The target is a bacterial antitoxin SocA-like Panacea domain-containing protein, possibly a single domain of it: MYSIYQIAGWFFSKEYAMSSKKLQKLCWYAYSWYIALNSDPEDGHLERLITDVPGAEAWVHGPVFRDLYTDFRYNEYTKTKNAQIENLDKDTLDFLERIWNVYGSFSGEQLEEMTHNEAPWMNARKDVDKFESSNKLINDRDIFQEYLNR

The starting design is a 63-residue minibinder: HFSKRFLELKAEAMSLVEQFESEMAAARAAGDADMYEKLEAIKHKYGALLSTTAKKMLRASYD

A model of the two together, with the target as the first chain:
């Protein structure tokens, strides 16, 4: 499948000046919906769009892909800007357009608040104080259950 | 295209979340913890509405 930098790079092609918070959350919703739409509950195997990271961490302000944060904070998005987005296949491009059409008009702050209302982030933070930092990985099975139906 | 009613609701919810951030900052500066907590709860409720609505829209794109 694809790297976190390819998926983030695709979103940059839609809106170059978006905030780091917004980019993280769009990548989070792409990662999450792919699991829900492409996994078989009886198989027990969860399908991932983004395969070069262990998942997202449950930070105070919502889910964050740590490697993407590092590229933003310490590398001026160099890996994201240089990622080969031409290699995304047609089905992946169609999927990412659907994510963009639904989530792309929200602000990063609105997307953050949405993630705070969803089980994957809440469950990863259940033993963590509201303002306490955490790098706990968000569970893919919780993601699947959150978006599975309806 | 999204329905007119959905676009209106999304715009209203977006505006309200931003207003609550401003009012929460004012409550914090005034030391009013009770008002801060009430405003935060209402903002959280609007975030829940946005989350539910976005899920419906994404699922509907495959119908």
């Amino acid at each position: 499948m694809y790297s976190i930098y390819q998926i983030a790079g695709w979103f940059f092609s839609k809106e170059y000046a978006m905030s780091s918070k917004k980019l993280q959350k769009l990548c989070w919703y792409a990662y999450s919906w792919y699991i829900a739409l492409n996994s078989d509950p009886e198989d027990g195997h969860l399908e991932r769009l983004i395969t070069d990271v262990p998942g997202a961490e449950a930070w105070v302000h919502g889910p964050v892909f740590r490697d993407l944060y590092t590229d933003f904070r310490y590398n001026e998005y160099t890996k994201t800007k240089n990622a080969q987005i031409e290699n995304l296949d047609k089905d992946t491009l169609d999927f990412l357009e659907r994510i963009w059409n639904v989530y792309g008009s929200f602000s990063g702050e609105q997307l953050e608040e949405m993630t705070h209302n969803e089980a994957p982030w809440m469950n990863a933070r259940k033993d963590v104080d509201k303002f306490e930092s955490s790098n706990k990985l968000i569970n893919d099975r919780d993601i699947f259950q959150e978006y599975l139906n309806r | 295209h999204f329905s007119k009613r959905f676009l209106e609701l999304k715009a209203e919810a977006m505006s309200l979340v931003e207003q609550f951030e401003s009012e929460m900052a004012a409550a914090r500066a005034a030391g009013d913890a009770d008002m801060y907590e009430k405003l935060e709860a209402i903002k959280h409720k609007y975030g829940a509405l946005l989350s539910t609505t976005a899920k419906k829209m994404l699922r509907a794109s495959y119908d």

The site combines a largely hydrophobic surface (target Trp33, Leu37, Ile99, Val102, Tyr103, Phe106 and Met114) with polar residues including target Arg98, Gln110, Glu113, Asn117, Glu118 and Glu146. Binder helix 2 runs along this surface, while helix 1 meets it around target Phe106 and Gln110. All structures and binding outcomes here are computed predictions, not measurements. Each variant is made from, and compared with, the parent sequence, meaning the best design so far.

The S51F mutation replaces a helix 2 serine that lies against target Met114 and hydrogen-bonds to Glu118. In this model, it appears to leave the binder worse at binding the target. Phe51 keeps both neighbours and reaches target Glu146, but the hydrogen bond disappears, as does the salt bridge from binder Lys55 to Glu146. The added bulk probably does not repay these polar losses.

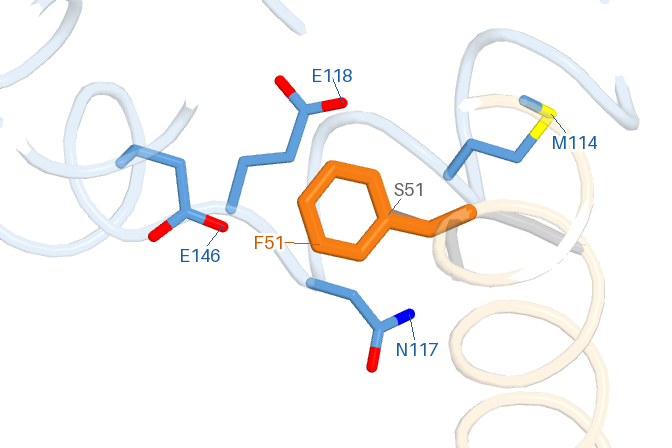
S51F beside target Met114, Asn117, Glu118 and Glu146, with the old side chain in gray, the new one in orange and target residues in blue. The close-ups each come from a single predicted structure, whose polar contacts are dashed; the discussion ignores those that don't recur across predictions.

V17S changes a helix 1 valine that rests against target Gln110. The sequence containing it is predicted to bind about as tightly as before, and the parent sequence stays. Serine still touches Gln110, suggesting that this contact does not require a hydrophobic side chain.

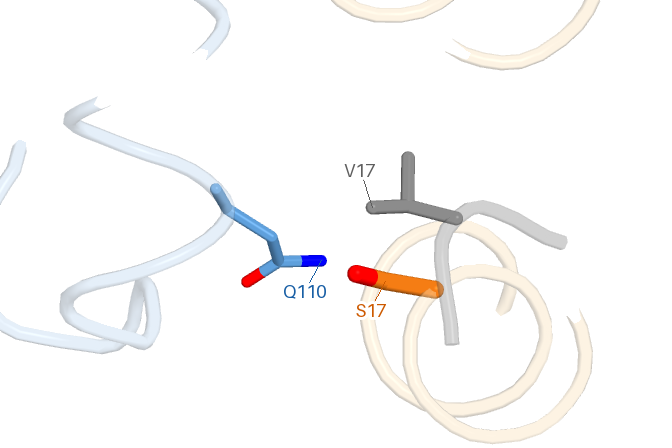
V17S beside target Gln110.

A54Y puts tyrosine in place of a helix 2 alanine that touches target Tyr103. The variant's affinity is estimated to be far lower than that of the parent sequence. No reliable bound arrangement emerges, so new contacts cannot be assigned. A plausible explanation is that the ring cannot fit where the helix approaches the target so closely.

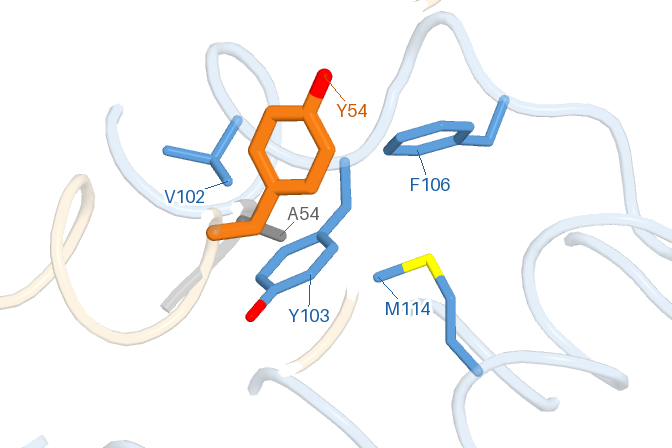
A54Y with target Val102, Tyr103, Phe106 and Met114.

K55Y replaces the helix 2 lysine that contacts target Trp33 and Tyr147 and forms a salt bridge with Glu146. With this mutation, the binder likely ranks alongside the parent sequence, which is retained. Tyr55 keeps the aromatic neighbours and hydrogen-bonds to the backbone of target Tyr147 and Arg150, while binder Ser51 also bonds to Arg150. These gains may offset the lost salt bridge.

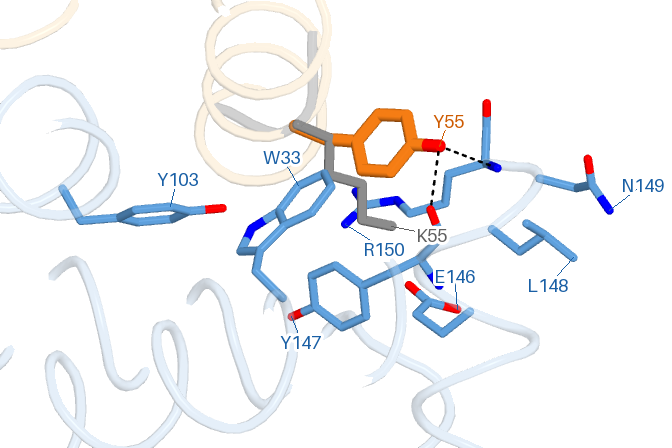
K55Y with target residues including Trp33, Glu146, Tyr147 and Arg150.

S15L changes a helix 1 serine that only grazes target Gln110. In the model, it appears to make the binder far better at binding, and the variant becomes the parent sequence. Leu15 itself remains almost out of reach of the target, although binder Arg28 and Tyr36 now contact target Phe131, and binder Glu40 settles against target Lys130. Leucine favors helices more than serine does and may stabilize the binder, but its own contacts do not explain the gain.

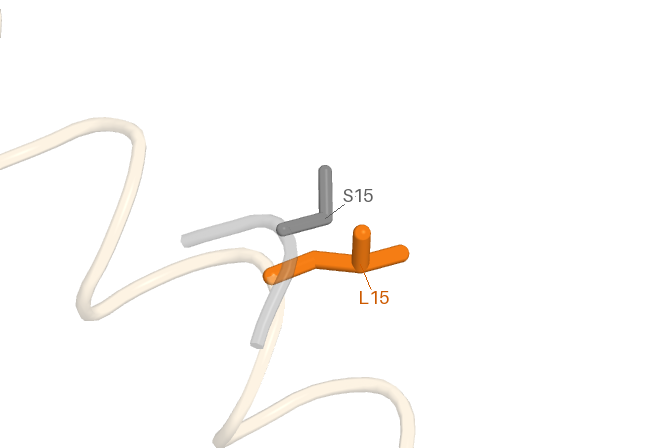
S15L, with no target residue close enough to be drawn.

L50Y replaces a helix 2 leucine seated against target Phe106 and Met114. The resulting sequence is predicted to bind much more loosely. Tyr50 touches the same residues, but binder Met14 loses its contact with target Phe106, and helix 1 loses hydrogen bonds to target Ser107 and Gln110. The larger ring may push that helix out of position.

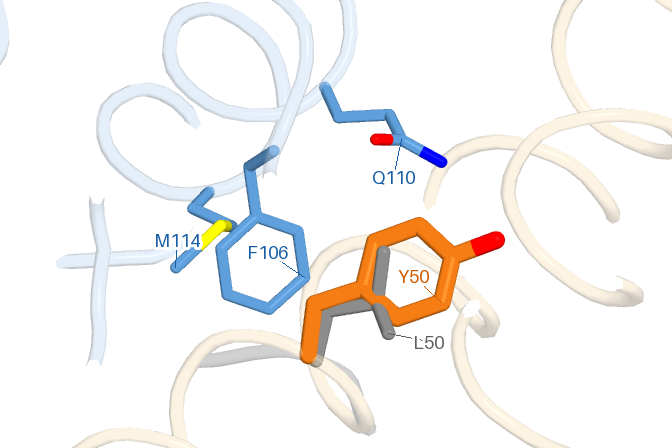
L50Y beside target Phe106, Gln110 and Met114.

S51F is next made in the Leu15 background, where binder Ser51 still touches target Met114 and hydrogen-bonds to Glu118. Estimated affinity falls far below that of the parent sequence. Phenylalanine again reaches target Glu146, which loses its contact with binder Lys55, and again cannot bond to Glu118. Both backgrounds suggest a preference for a small hydrogen-bond donor here.

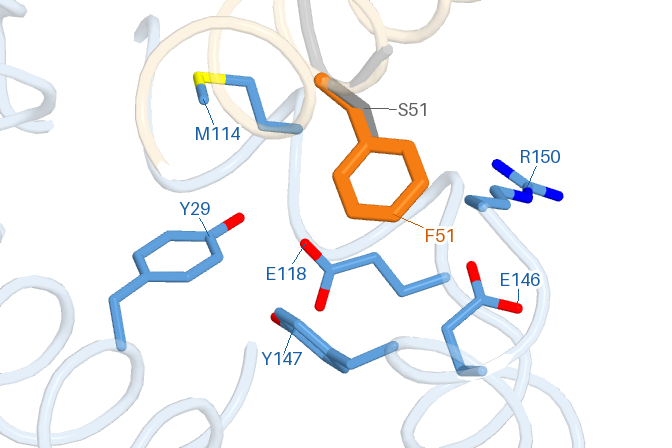
S51F with target residues including Met114, Glu118 and Glu146.

E18Q removes the charge from a helix 1 glutamate that hydrogen-bonds to target Ser107 and touches Gln110. With it, the binder likely ranks below the parent sequence. Gln18 makes no lasting contact with the target, perhaps because an amide accepts the serine's hydrogen bond less strongly than a carboxylate does.

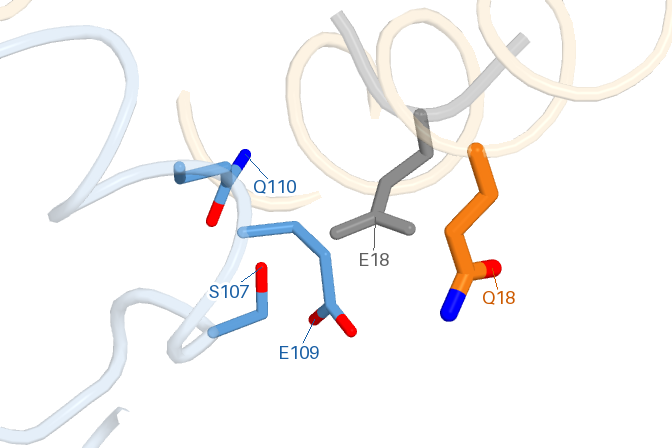
E18Q near target Ser107, Glu109 and Gln110.

A54L enlarges the helix 2 alanine, which in this parent sequence touches target Tyr103 and Phe106. The mutation appears to leave the modelled binder far worse at binding. Leu54 additionally reaches target Val102 and Met114, but binder Glu18 and Arg28 lose contacts with the target. As with tyrosine, extra volume probably prevents close seating, so more local contact need not mean a better interface.

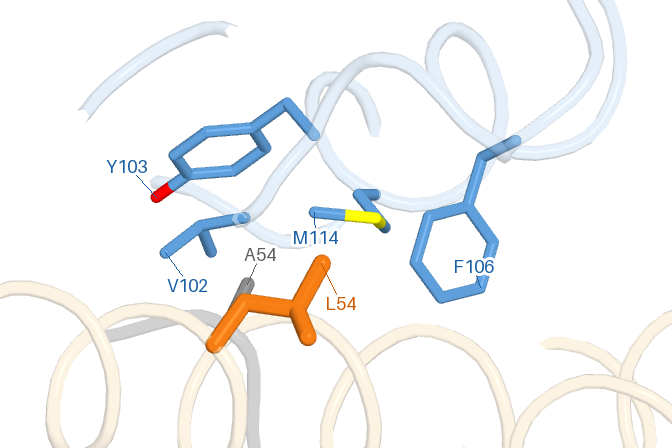
A54L among target Val102, Tyr103, Phe106 and Met114.

M14Q replaces a helix 1 methionine that lies against target Phe106 and Gln110 and has a backbone hydrogen bond to the latter. The sequence containing it is expected to bind more loosely. Gln14 holds no stable contact with the target. Although similar in length, the polar side chain is presumably a poorer partner for the phenylalanine ring.

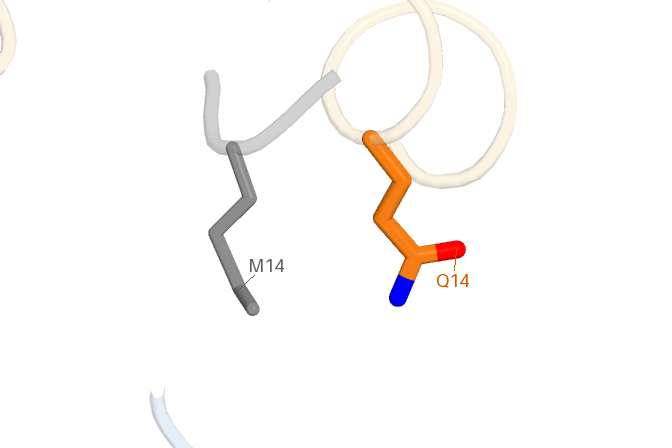
M14Q, with the old binder laid onto the new pose and no target residue close enough to be drawn.

Y62I changes the tyrosine near the end of helix 2, which contacts target Leu37 and Arg98. The variant's affinity is estimated to be much lower than the parent sequence's. Ile62 retains only Leu37, and neighbouring binder Ser61 loses a hydrogen bond to Arg98. The broad aromatic ring may hold this arginine in place in a way that isoleucine cannot.

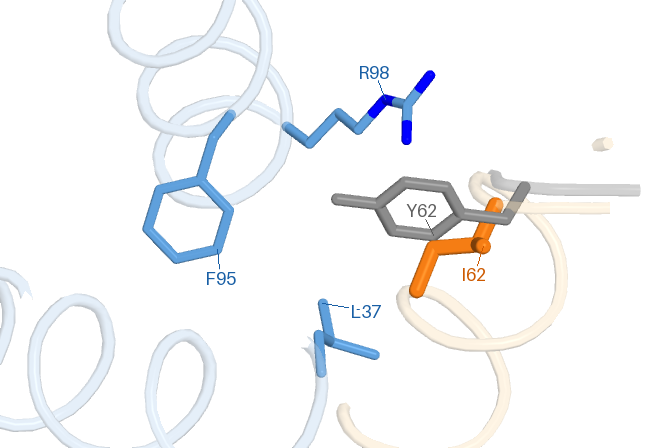
Y62I beside target Leu37, Phe95 and Arg98.

K10Y replaces a helix 1 lysine that leans on target Phe106. The variant likely ranks level with the parent sequence as a binder and is not carried forward. Tyr10 touches the same residue, suggesting that an aromatic ring adds little to what lysine's aliphatic stem already provides.

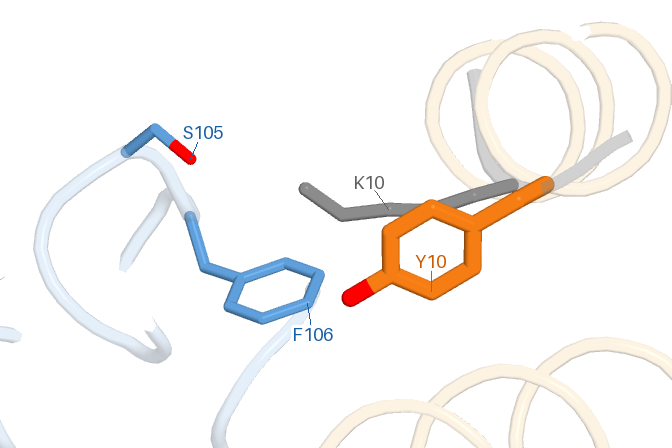
K10Y beside target Ser105 and Phe106.

E23Q neutralizes a helix 1 glutamate that has no persistent contact with the target. In this model, it appears to make the binder worse at binding. Gln23 likewise stays clear of the target, and the only contact change is that binder Leu50 reaches target Gln110. The contacts do not explain this result.

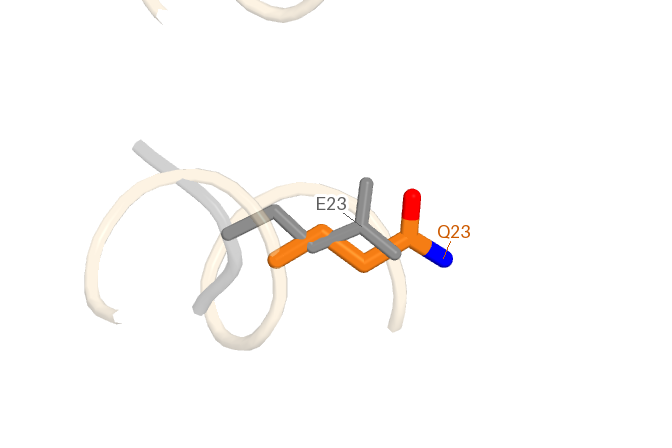
E23Q, with no target residue near enough to be shown.

L58I moves the branch point of a helix 2 side chain nestled among target Trp33, Arg98, Ile99 and Val102. The sequence containing it is predicted to bind more tightly and becomes the parent sequence, now carrying S15L and L58I. Ile58 exchanges the Arg98 contact for one with target Tyr103 and keeps the rest. Its shape may fit this hydrophobic pocket more closely.

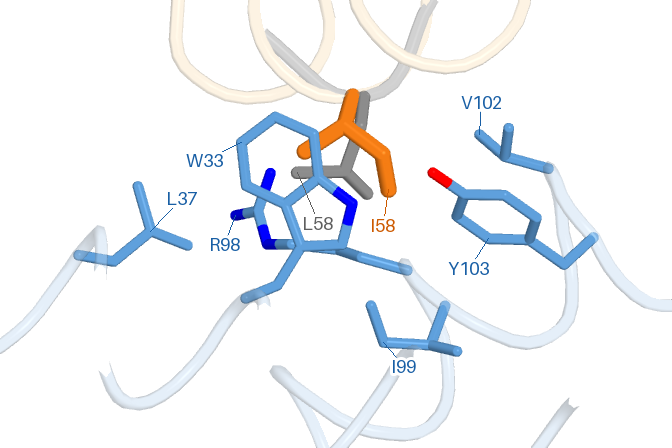
L58I among target Trp33, Leu37, Arg98, Ile99, Val102 and Tyr103.

H44N replaces a helix 2 histidine that hydrogen-bonds to target Glu113 and Asn117 and rests against the latter. Computed affinity is far below that of the parent sequence. Asn44 keeps only a backbone hydrogen bond to Asn117, and binder Glu18 loses its hold on target Ser107 and Gln110. Asparagine is probably too short to bridge the histidine's partners.

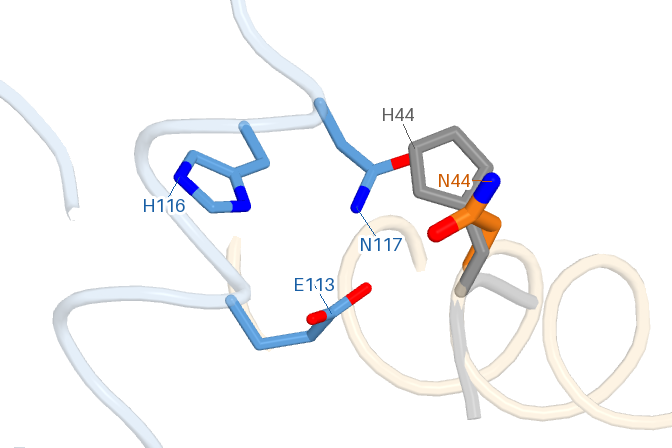
H44N beside target Glu113, His116 and Asn117.

A54Y is now made with Leu15 and Ile58 in the binder, where Ala54 touches target Tyr103. With this mutation, the binder likely ranks far below the parent sequence. Once more the model cannot place it reliably on the target, consistent with a space too narrow for either tyrosine or leucine.

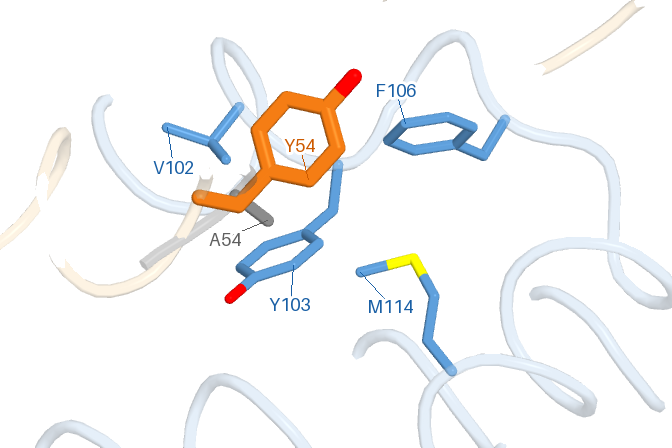
A54Y near target Val102, Tyr103, Phe106 and Met114.

I58M puts an unbranched side chain in place of the helix 2 isoleucine that contacts target Trp33, Ile99, Val102 and Tyr103. In the model, it appears to weaken binding. Met58 has the same neighbours, but binder Ser61 loses a hydrogen bond to target Arg98. Flexible methionine may fill the pocket less snugly than isoleucine, or cost more to hold still.

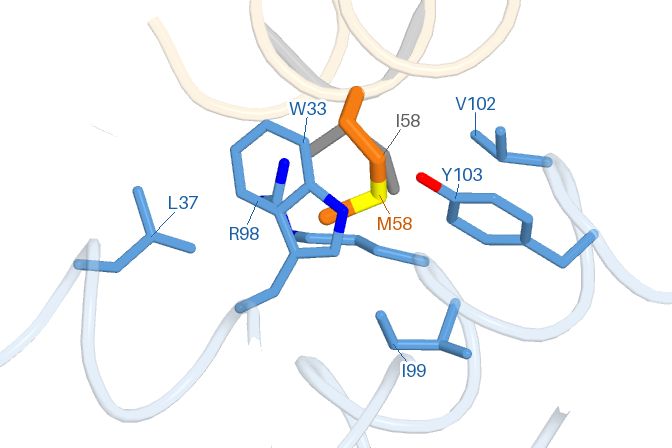
I58M among target Trp33, Leu37, Arg98, Ile99, Val102 and Tyr103.

Y36D replaces a helix 2 tyrosine that now only brushes target Phe131. The sequence containing it is predicted to bind more tightly, and the mutation is kept. Asp36 has no sustained target contact, but contacts shift elsewhere: binder Phe2, Phe6 and Ala13 meet target Asn101, Val102 and Phe106, respectively, while binder Lys10 leaves Phe106 and binder Met14 leaves target Gln110. The benefit is probably indirect, perhaps arising from a repositioning of helix 1.

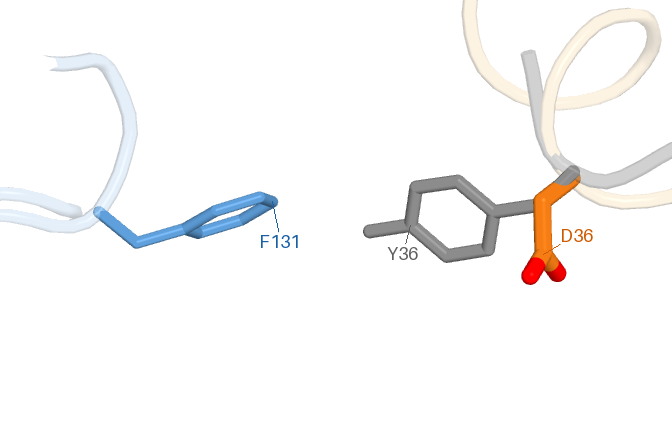
Y36D near target Phe131.

The best design overall combines S15L, Y36D and L58I, and is predicted to bind far better than the starting design, with a confidently modelled interface.

Its sequence is: HFSKRFLELKAEAMLLVEQFESEMAAARAAGDADMDEKLEAIKHKYGALLSTTAKKMIRASYD

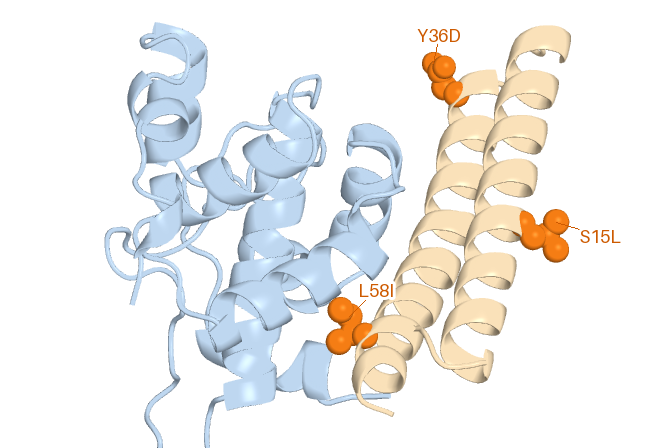
The whole final complex, with the target in pale blue, the binder in pale orange and side chains that differ from the start as orange spheres.

For this target, the predictions favor a closely seated helix 2 with hydrophobic side chains matched to the available space. Binder Leu50 covers target Phe106 and Met114, a small Ala54 sits against target Tyr103, and Ile58 suits the pocket around target Trp33 and Ile99 better than leucine or methionine does. An aromatic Tyr62 is preferred against target Leu37 and Arg98. Along the polar part of the site, the predictions favor binder His44 for hydrogen bonding to target Asn117, and a small donor, Ser51, for target Glu118. They disfavor added bulk at binder positions 50, 51 and 54, and the shorter replacements tried at 44 and 62.

Binder positions 10, 17 and 55 tolerate the substitutions tested, whereas glutamine is disfavored in place of Met14, Glu18 or Glu23. Leucine at 15 and aspartate at 36 improve predicted binding while making little or no direct contact, which suggests that positions outside the main interface matter too, possibly through how they support and orient the helices.